The starting design is a 94-residue minibinder that rests its third and fourth helices against a tRNA-uridine aminocarboxypropyltransferase from Thiomicrorhabdus.

Target sequence: MSRIICLQCQRPQSVCVCDWITPIANVVEVGVFQHPTEAMQVKGTAKLVALSLSQVQLWVGERLSDVPELEAWLDCAQQQHKTVLLLYPPTETSVETPSQPTQPLINIADLCGLTQAQLSQLCVLVLDGTWRKTHKMLCLNPRLAALTRLQIEPNTPSNYRIRKQKNAQSLSTVEAVVQVLSTLENAPQRYTPLLQAFNAMVQQQWQFRVR

Starting binder sequence: DEKEEFIELAEELFELLEEAKENEDEEIVELIDEGIEKIKSASSFTEFLVAVSNHADAYEENGLPEEVLEAIEEVYKEMALKAELEEFVYEYFN

Backbone model:
């Protein structure tokens, strides 16, 4: 068993990523709520985040009721008066019932210049899955849908700034986490080792595809 | 205008699902029929989208044709982005 599957990264030994992992001491805690079908994907990147960051949690599921550890994490954050920010693009339209509250939004630019003590009071929750799967996860979990959403594009009325988000396809979980943490912590180079691990994994996958 | 687009998308979805039954085993046809039935039985837009997404998950798990799954994904996303359908969607399901 262990000779076939790496116990740390849970990938086949032939595509093990552990040699690329460099531990990173993040200030803002990250939670990743991963769709079950993504947990089965060798190409998934959420595991790189979980292996690299010192303050990270990874949960697999679709419904909070099935993942009591995530629900406890949210409860703990609330009891400690921490702010949990959902990293998910705002829905362009509300398709939920009219009786449900609209979720608040905060632009990442409004969070710049925070002290380390203030940053430690933030948690970022990332939904890991395709657009459809993460949208369904929000539909299934009103508590998650109601979280303050973190918007990473500038809040300016520029002509085409929003269109890049719509056309970029979604960022990988690694890329989204790196962008958010680097910006919030004003640490543009702290997360370079995570991007390097991601790029190595992508290069590995490209080599198998060409072959 | 958006009401007409929603109806067209729903019709396109059901056509995709009916066509997906062609040349499939009885077990797969039954799976697709169950999905169609659940989607048609939705009583709200949220229930409708969840039912479509559940069917797409089942499609993916059973290794059904990728091109059909991709078409369902595209229809799902377009339906989910139609914010101004709420009043019409209520009428459509009631």

The binder's acidic D57, E60 and E73 form salt bridges with a basic patch on the target, made of R132, K133 and K136. Beside it, binder Y76 and A80 lie against target W131 and H135, while binder T46 and V50 meet target C139 and L140. All structures and binding changes described here are computational predictions, not measurements.

Once N to T at position 54 is made, the predicted interaction with the target is strengthened. Threonine keeps this third-helix site's hydrogen bond to target K136, but the binder shifts: its D57 gains a hydrogen bond to target H35, and its D57 and E61 reach target T37. These added contacts may explain the gain. This design becomes the current lead, carrying T54 forward.

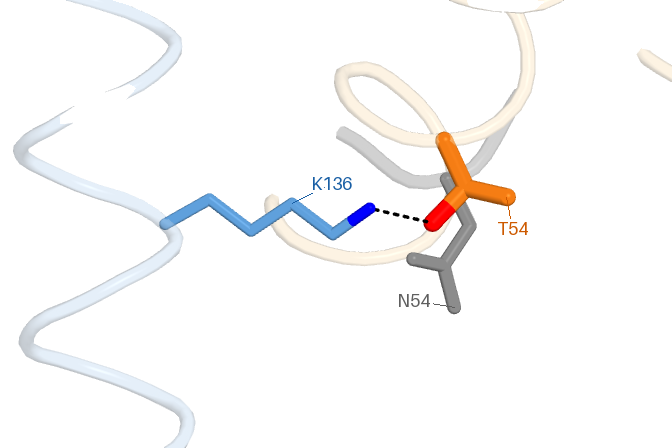
N to T at position 54 beside target K136, with the old side chain gray, the new one orange and the target blue. These views use one predicted model apiece and draw its polar contacts as dashes; the text counts only contacts that most of the models share.

With S to E at position 53 and E to N at position 73, the binder's modelled hold loosens greatly. S53 and E73 both engage target R132, and the variant cannot be placed reliably. Crowding at 53 or lost charge at 73 could be responsible.

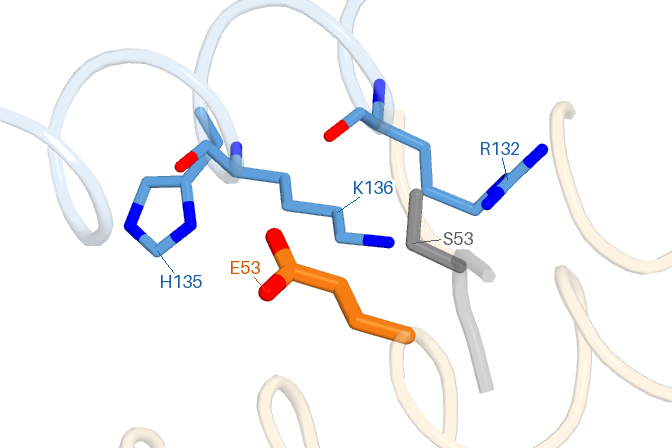
S to E at position 53, with target R132, H135 and K136.

Benchmarked against the current lead, the design with T to F at position 46 and E to Q at position 60 ranks far lower for predicted binding. It docks differently, and position 46 loses its light contact with target C139. Glutamine trades salt bridges to target R132 and K133 for a hydrogen bond to K133. Either edit could contribute.

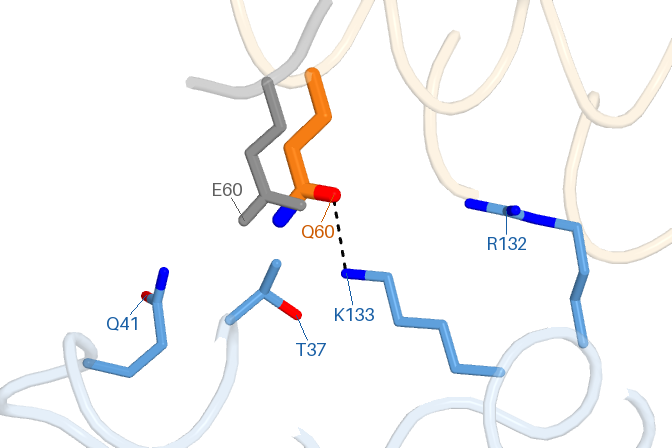
E to Q at position 60, with target T37, Q41, R132 and K133.

Where Y to F at position 76 and L to V at position 81 are made, computed affinity falls steeply. No dependable arrangement emerges. Phenylalanine retains the ring but lacks the hydroxyl with which Y76 can bond to target H135. Since L81 only grazes target W131, the tyrosine edit is the likelier cause, though it is not isolated.

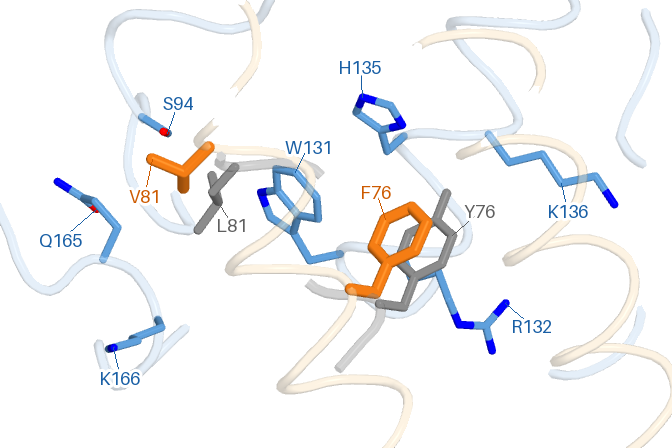
Y to F at position 76 and L to V at position 81, near target W131, R132 and H135.

As for K to E at position 77, predicted binding suffers. Both side chains lie against target W131, but the binder moves, separating its D57 from target T37 and its E73 from target T130. The charge reversal appears to cost contacts elsewhere.

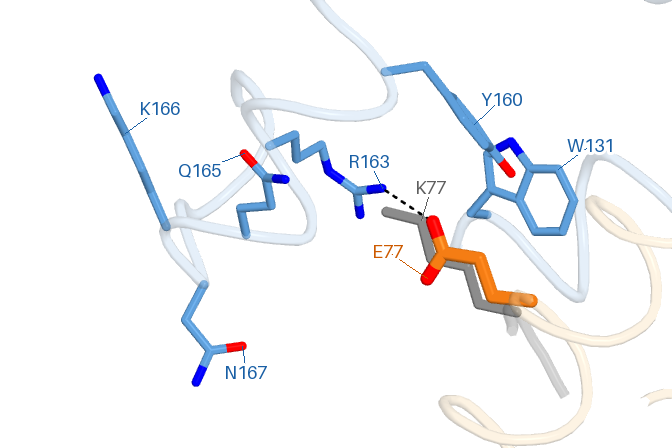
K to E at position 77, near target W131, R163 and K166.

Once Y to I at position 76 is made, the modelled interaction is severely undermined. Tyrosine fits against target W131, R132 and H135, whereas isoleucine yields no credible placement. A shorter, branched side chain probably cannot cover that surface, and it offers no hydrogen bond.

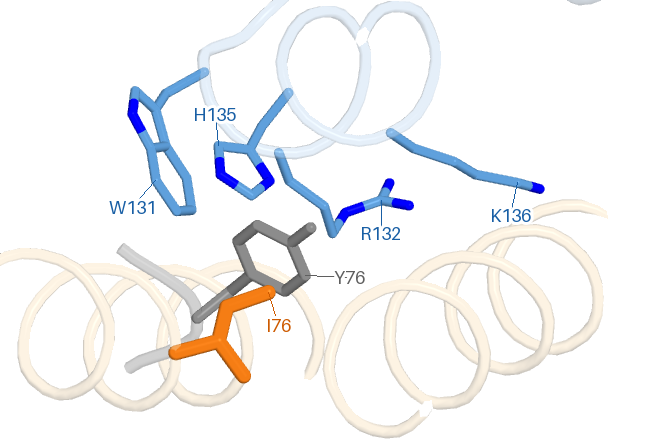
Y to I at position 76, with target W131, R132, H135 and K136.

With L to K at position 81, the predicted hold is essentially unchanged. The binder shifts and lysine finds no lasting partner, suggesting that leucine's glancing contact with target W131 matters little. The current lead keeps L81.

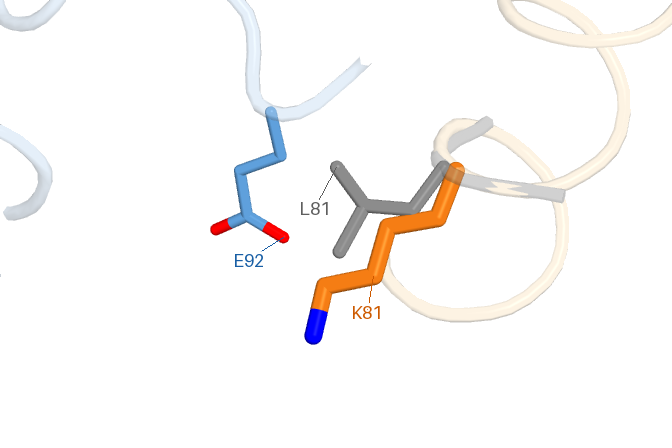
L to K at position 81 near target E92, with the old binder overlaid on the new pose.

Set against the current lead, the design with Y to N at position 76 ranks far lower for computed binding. Its placement is uncertain. Asparagine can form hydrogen bonds, but presumably lacks the reach and broad ring that tyrosine presents to target W131 and H135.

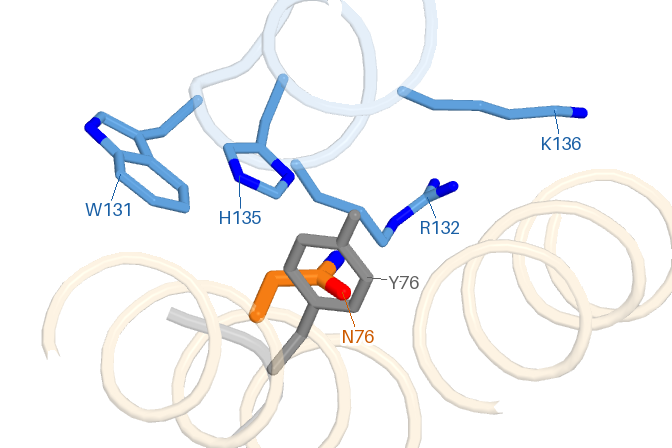
Y to N at position 76, overlaid on the earlier pose, with target W131, R132, H135 and K136.

Where E to R at position 73 and L to M at position 85 are made, expected affinity drops sharply. The complex has no reliable geometry. E73 hydrogen bonds to target T130 and pairs with target R132, which arginine would probably repel. L85 has no stable contact to lose, although its edit cannot be excluded as a cause.

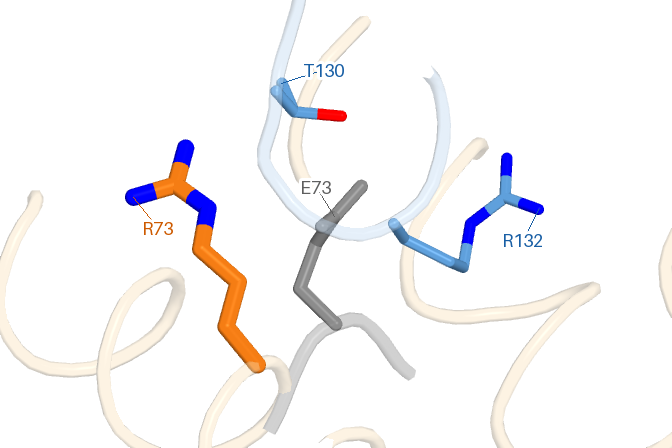
E to R at position 73, with target T130 and R132.

On the matter of E to H at position 84, predicted binding is about the same. The binder shifts, but either residue only brushes target T91, consistent with a peripheral site. The edit is not kept.

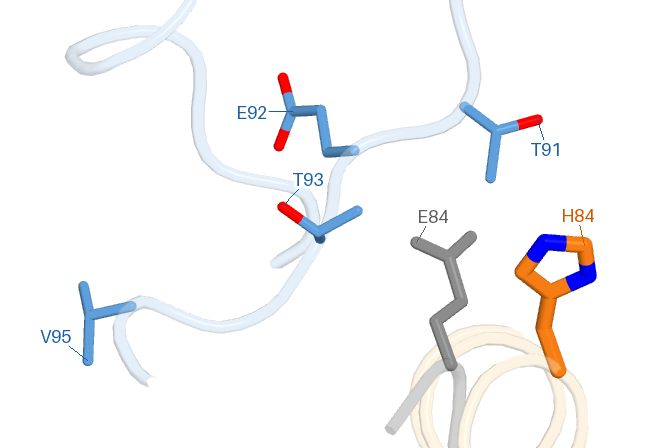
E to H at position 84, with target T91, E92, T93 and V95.

Once T to D at position 54 is made, the computed interaction is undermined. Aspartate turns the hydrogen bond with target K136 into a salt bridge, yet the binder moves and gives up its contacts with target H35 and T37. That loss seems to outweigh the new charge pair.

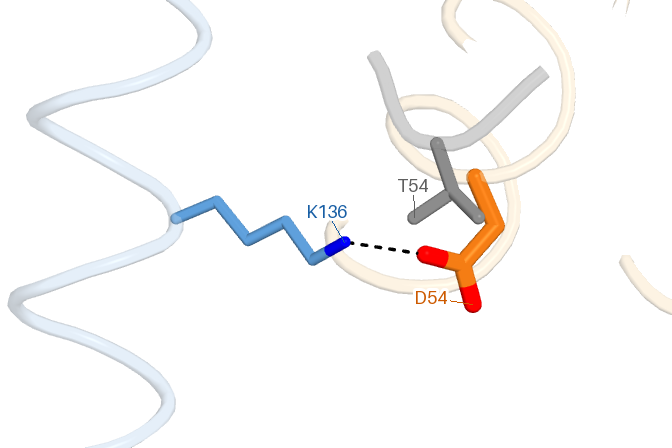
T to D at position 54, with target K136.

With A to D at position 56, the modelled hold loosens drastically. Alanine sits against target R132, and aspartate leaves the binder without a convincing fit. Although an acid might complement arginine, there may be room here only for a small side chain.

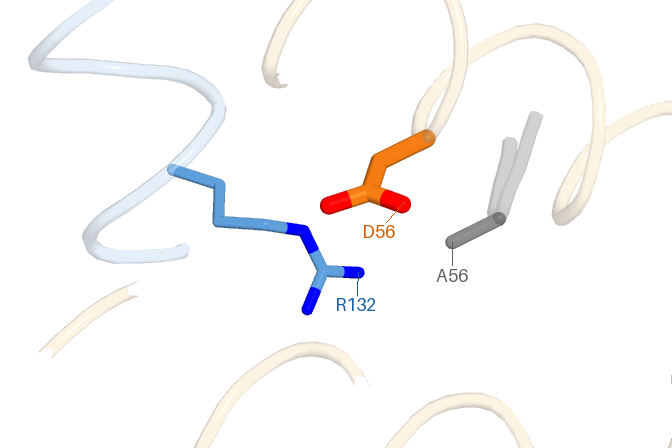
A to D at position 56, with target R132.

Compared with the current lead, the design with F to T at position 45 and E to Y at position 78 ranks far lower for predicted binding. Neither original residue touches the target consistently, nor does Y78. T45 reaches target V95, and binder Y76 bonds to the backbone of target K136. However, binder D57, E60 and E61 lose links to target H35, R132 and T37 respectively, apparently a poor exchange.

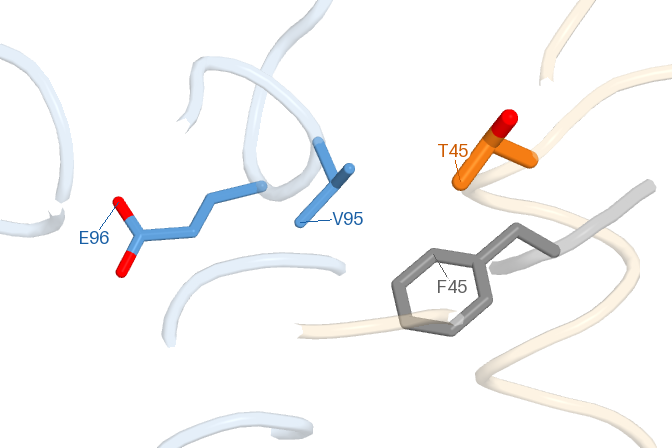
F to T at position 45, with target V95 and E96.

Where E to Q at position 73 and E to H at position 78 are made, computed affinity slips. Glutamine hydrogen bonds to target R132 but forfeits the salt bridge and the contact with target T130. The shifted binder also loses contacts with target H35 and T37. Position 78 stays out of steady contact, making the lost charge at 73 the likelier cause.

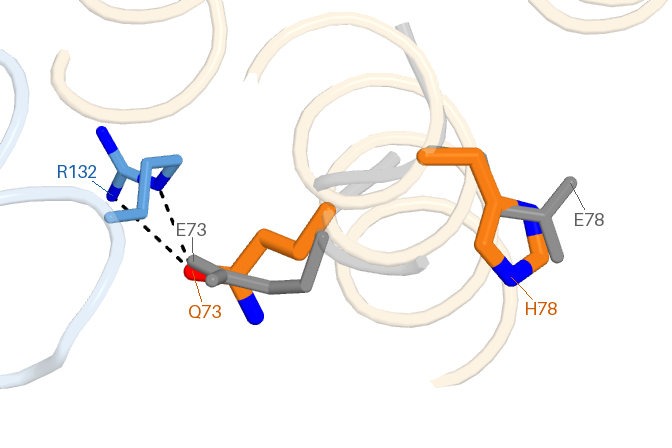
E to Q at position 73 and E to H at position 78, with target R132 and the old binder overlaid on the new pose.

In the case of A to D at position 80, predicted binding suffers badly. Aspartate stays against target W131 and H135 and adds hydrogen bonds to both. Elsewhere, the binder gains contacts with target C139 and the R132 backbone, while its D57 leaves target T37. The contacts alone do not explain so large a loss; burying a charge against aromatic rings may be costly.

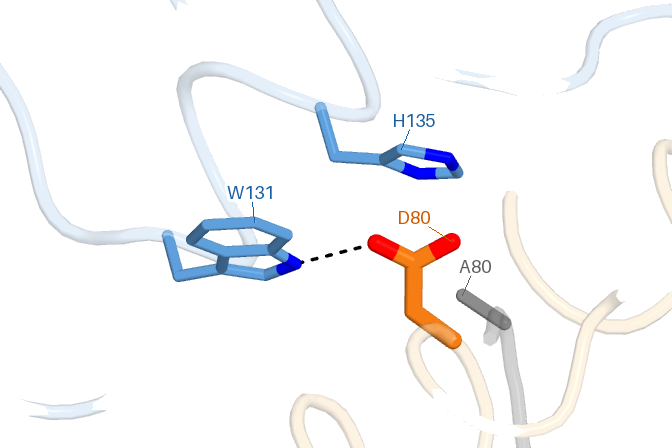
A to D at position 80, with target W131 and H135.

Once E to Q at position 73 and Y to I at position 76 are made, the expected interaction is greatly weakened. No trustworthy placement remains. The edits remove a charge partner for target R132 and the ring beside target W131 and H135, and the isoleucine edit is already very damaging alone.

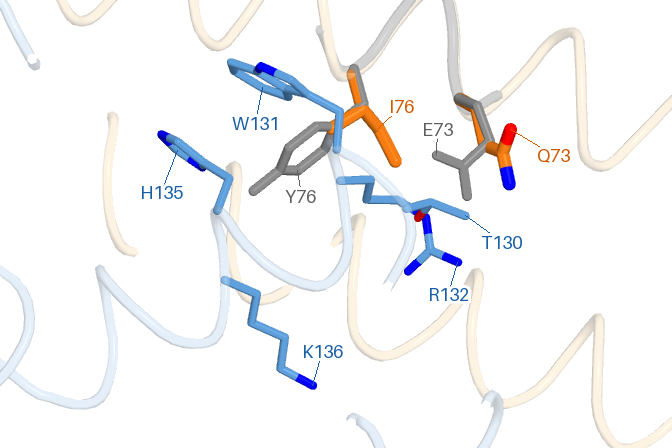
E to Q at position 73 and Y to I at position 76, overlaid on the earlier pose, near target T130, W131, R132 and H135.

With E to Q at position 60 and K to N at position 77, the predicted hold loosens substantially. N77 still touches target W131, and binder L81 reaches target I162 as the pose shifts. Q60 again offers only a hydrogen bond to target K133 in place of salt bridges. This points to the charge at 60, although that edit is never tested alone.

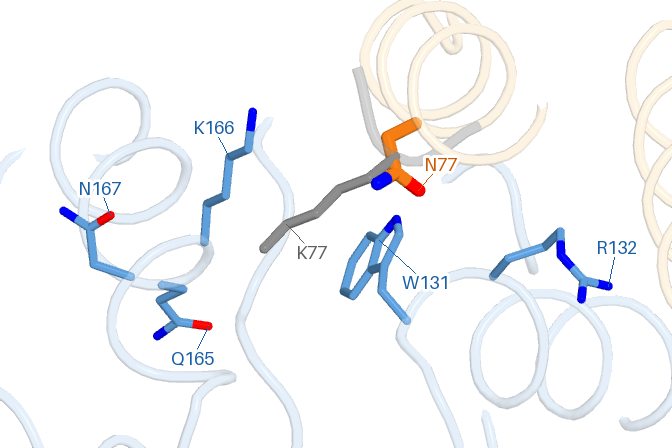
K to N at position 77, near target W131, R132 and Q165.

Benchmarked against the current lead, the design with F to A at position 45 and E to D at position 74 ranks higher for predicted binding. Neither position has a persistent target contact before or after, so the contacts do not explain the gain, and neither edit can be credited alone. Both are kept.

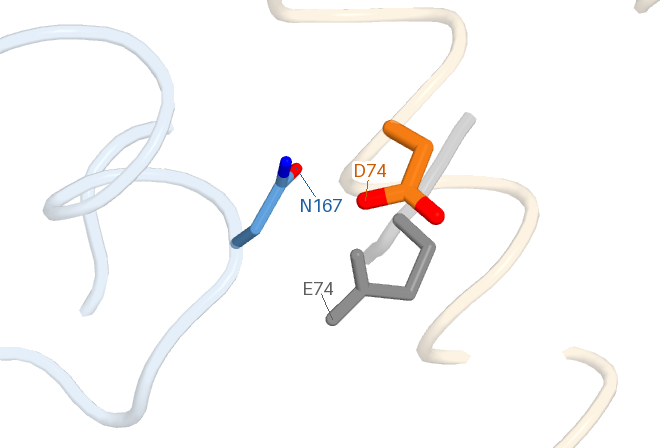
E to D at position 74, with target N167.

The best design overall thus combines N to T at position 54, F to A at position 45 and E to D at position 74. It is predicted to bind far better than the starting design, with a confidently modelled interface.

Final binder sequence: DEKEEFIELAEELFELLEEAKENEDEEIVELIDEGIEKIKSASSATEFLVAVSTHADAYEENGLPEEVLEAIEDVYKEMALKAELEEFVYEYFN

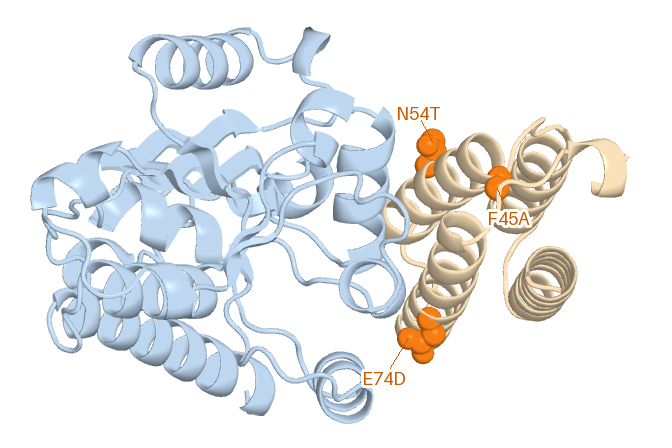
The final complex, with the target pale blue, the binder pale orange and side chains that differ from the start as orange spheres.

Against this target, the predictions favor a binder that surrounds target R132 with acidic side chains at positions 57, 60 and 73, while keeping small ones at 56 and probably 53. They favor tyrosine at 76 and alanine at 80 against target W131 and H135, with lysine preferred to glutamate at 77. Threonine at 54 bonds to target K136 in an arrangement that lets binder D57 and E61 reach the region of target H35 and T37. Binder T46 and V50 supply packing against target C139 and L140. Binder A45 and D74 are favored as a pair, and positions 81 and 84 tolerate lysine and histidine respectively.

The edits to avoid, on these predictions, are replacing Y76, removing or reversing the charge at 60 or 73, and adding acids simply because the target patch is basic. Aspartate at 54, 56 or 80 lowers computed binding, even where it creates a new salt bridge or hydrogen bond.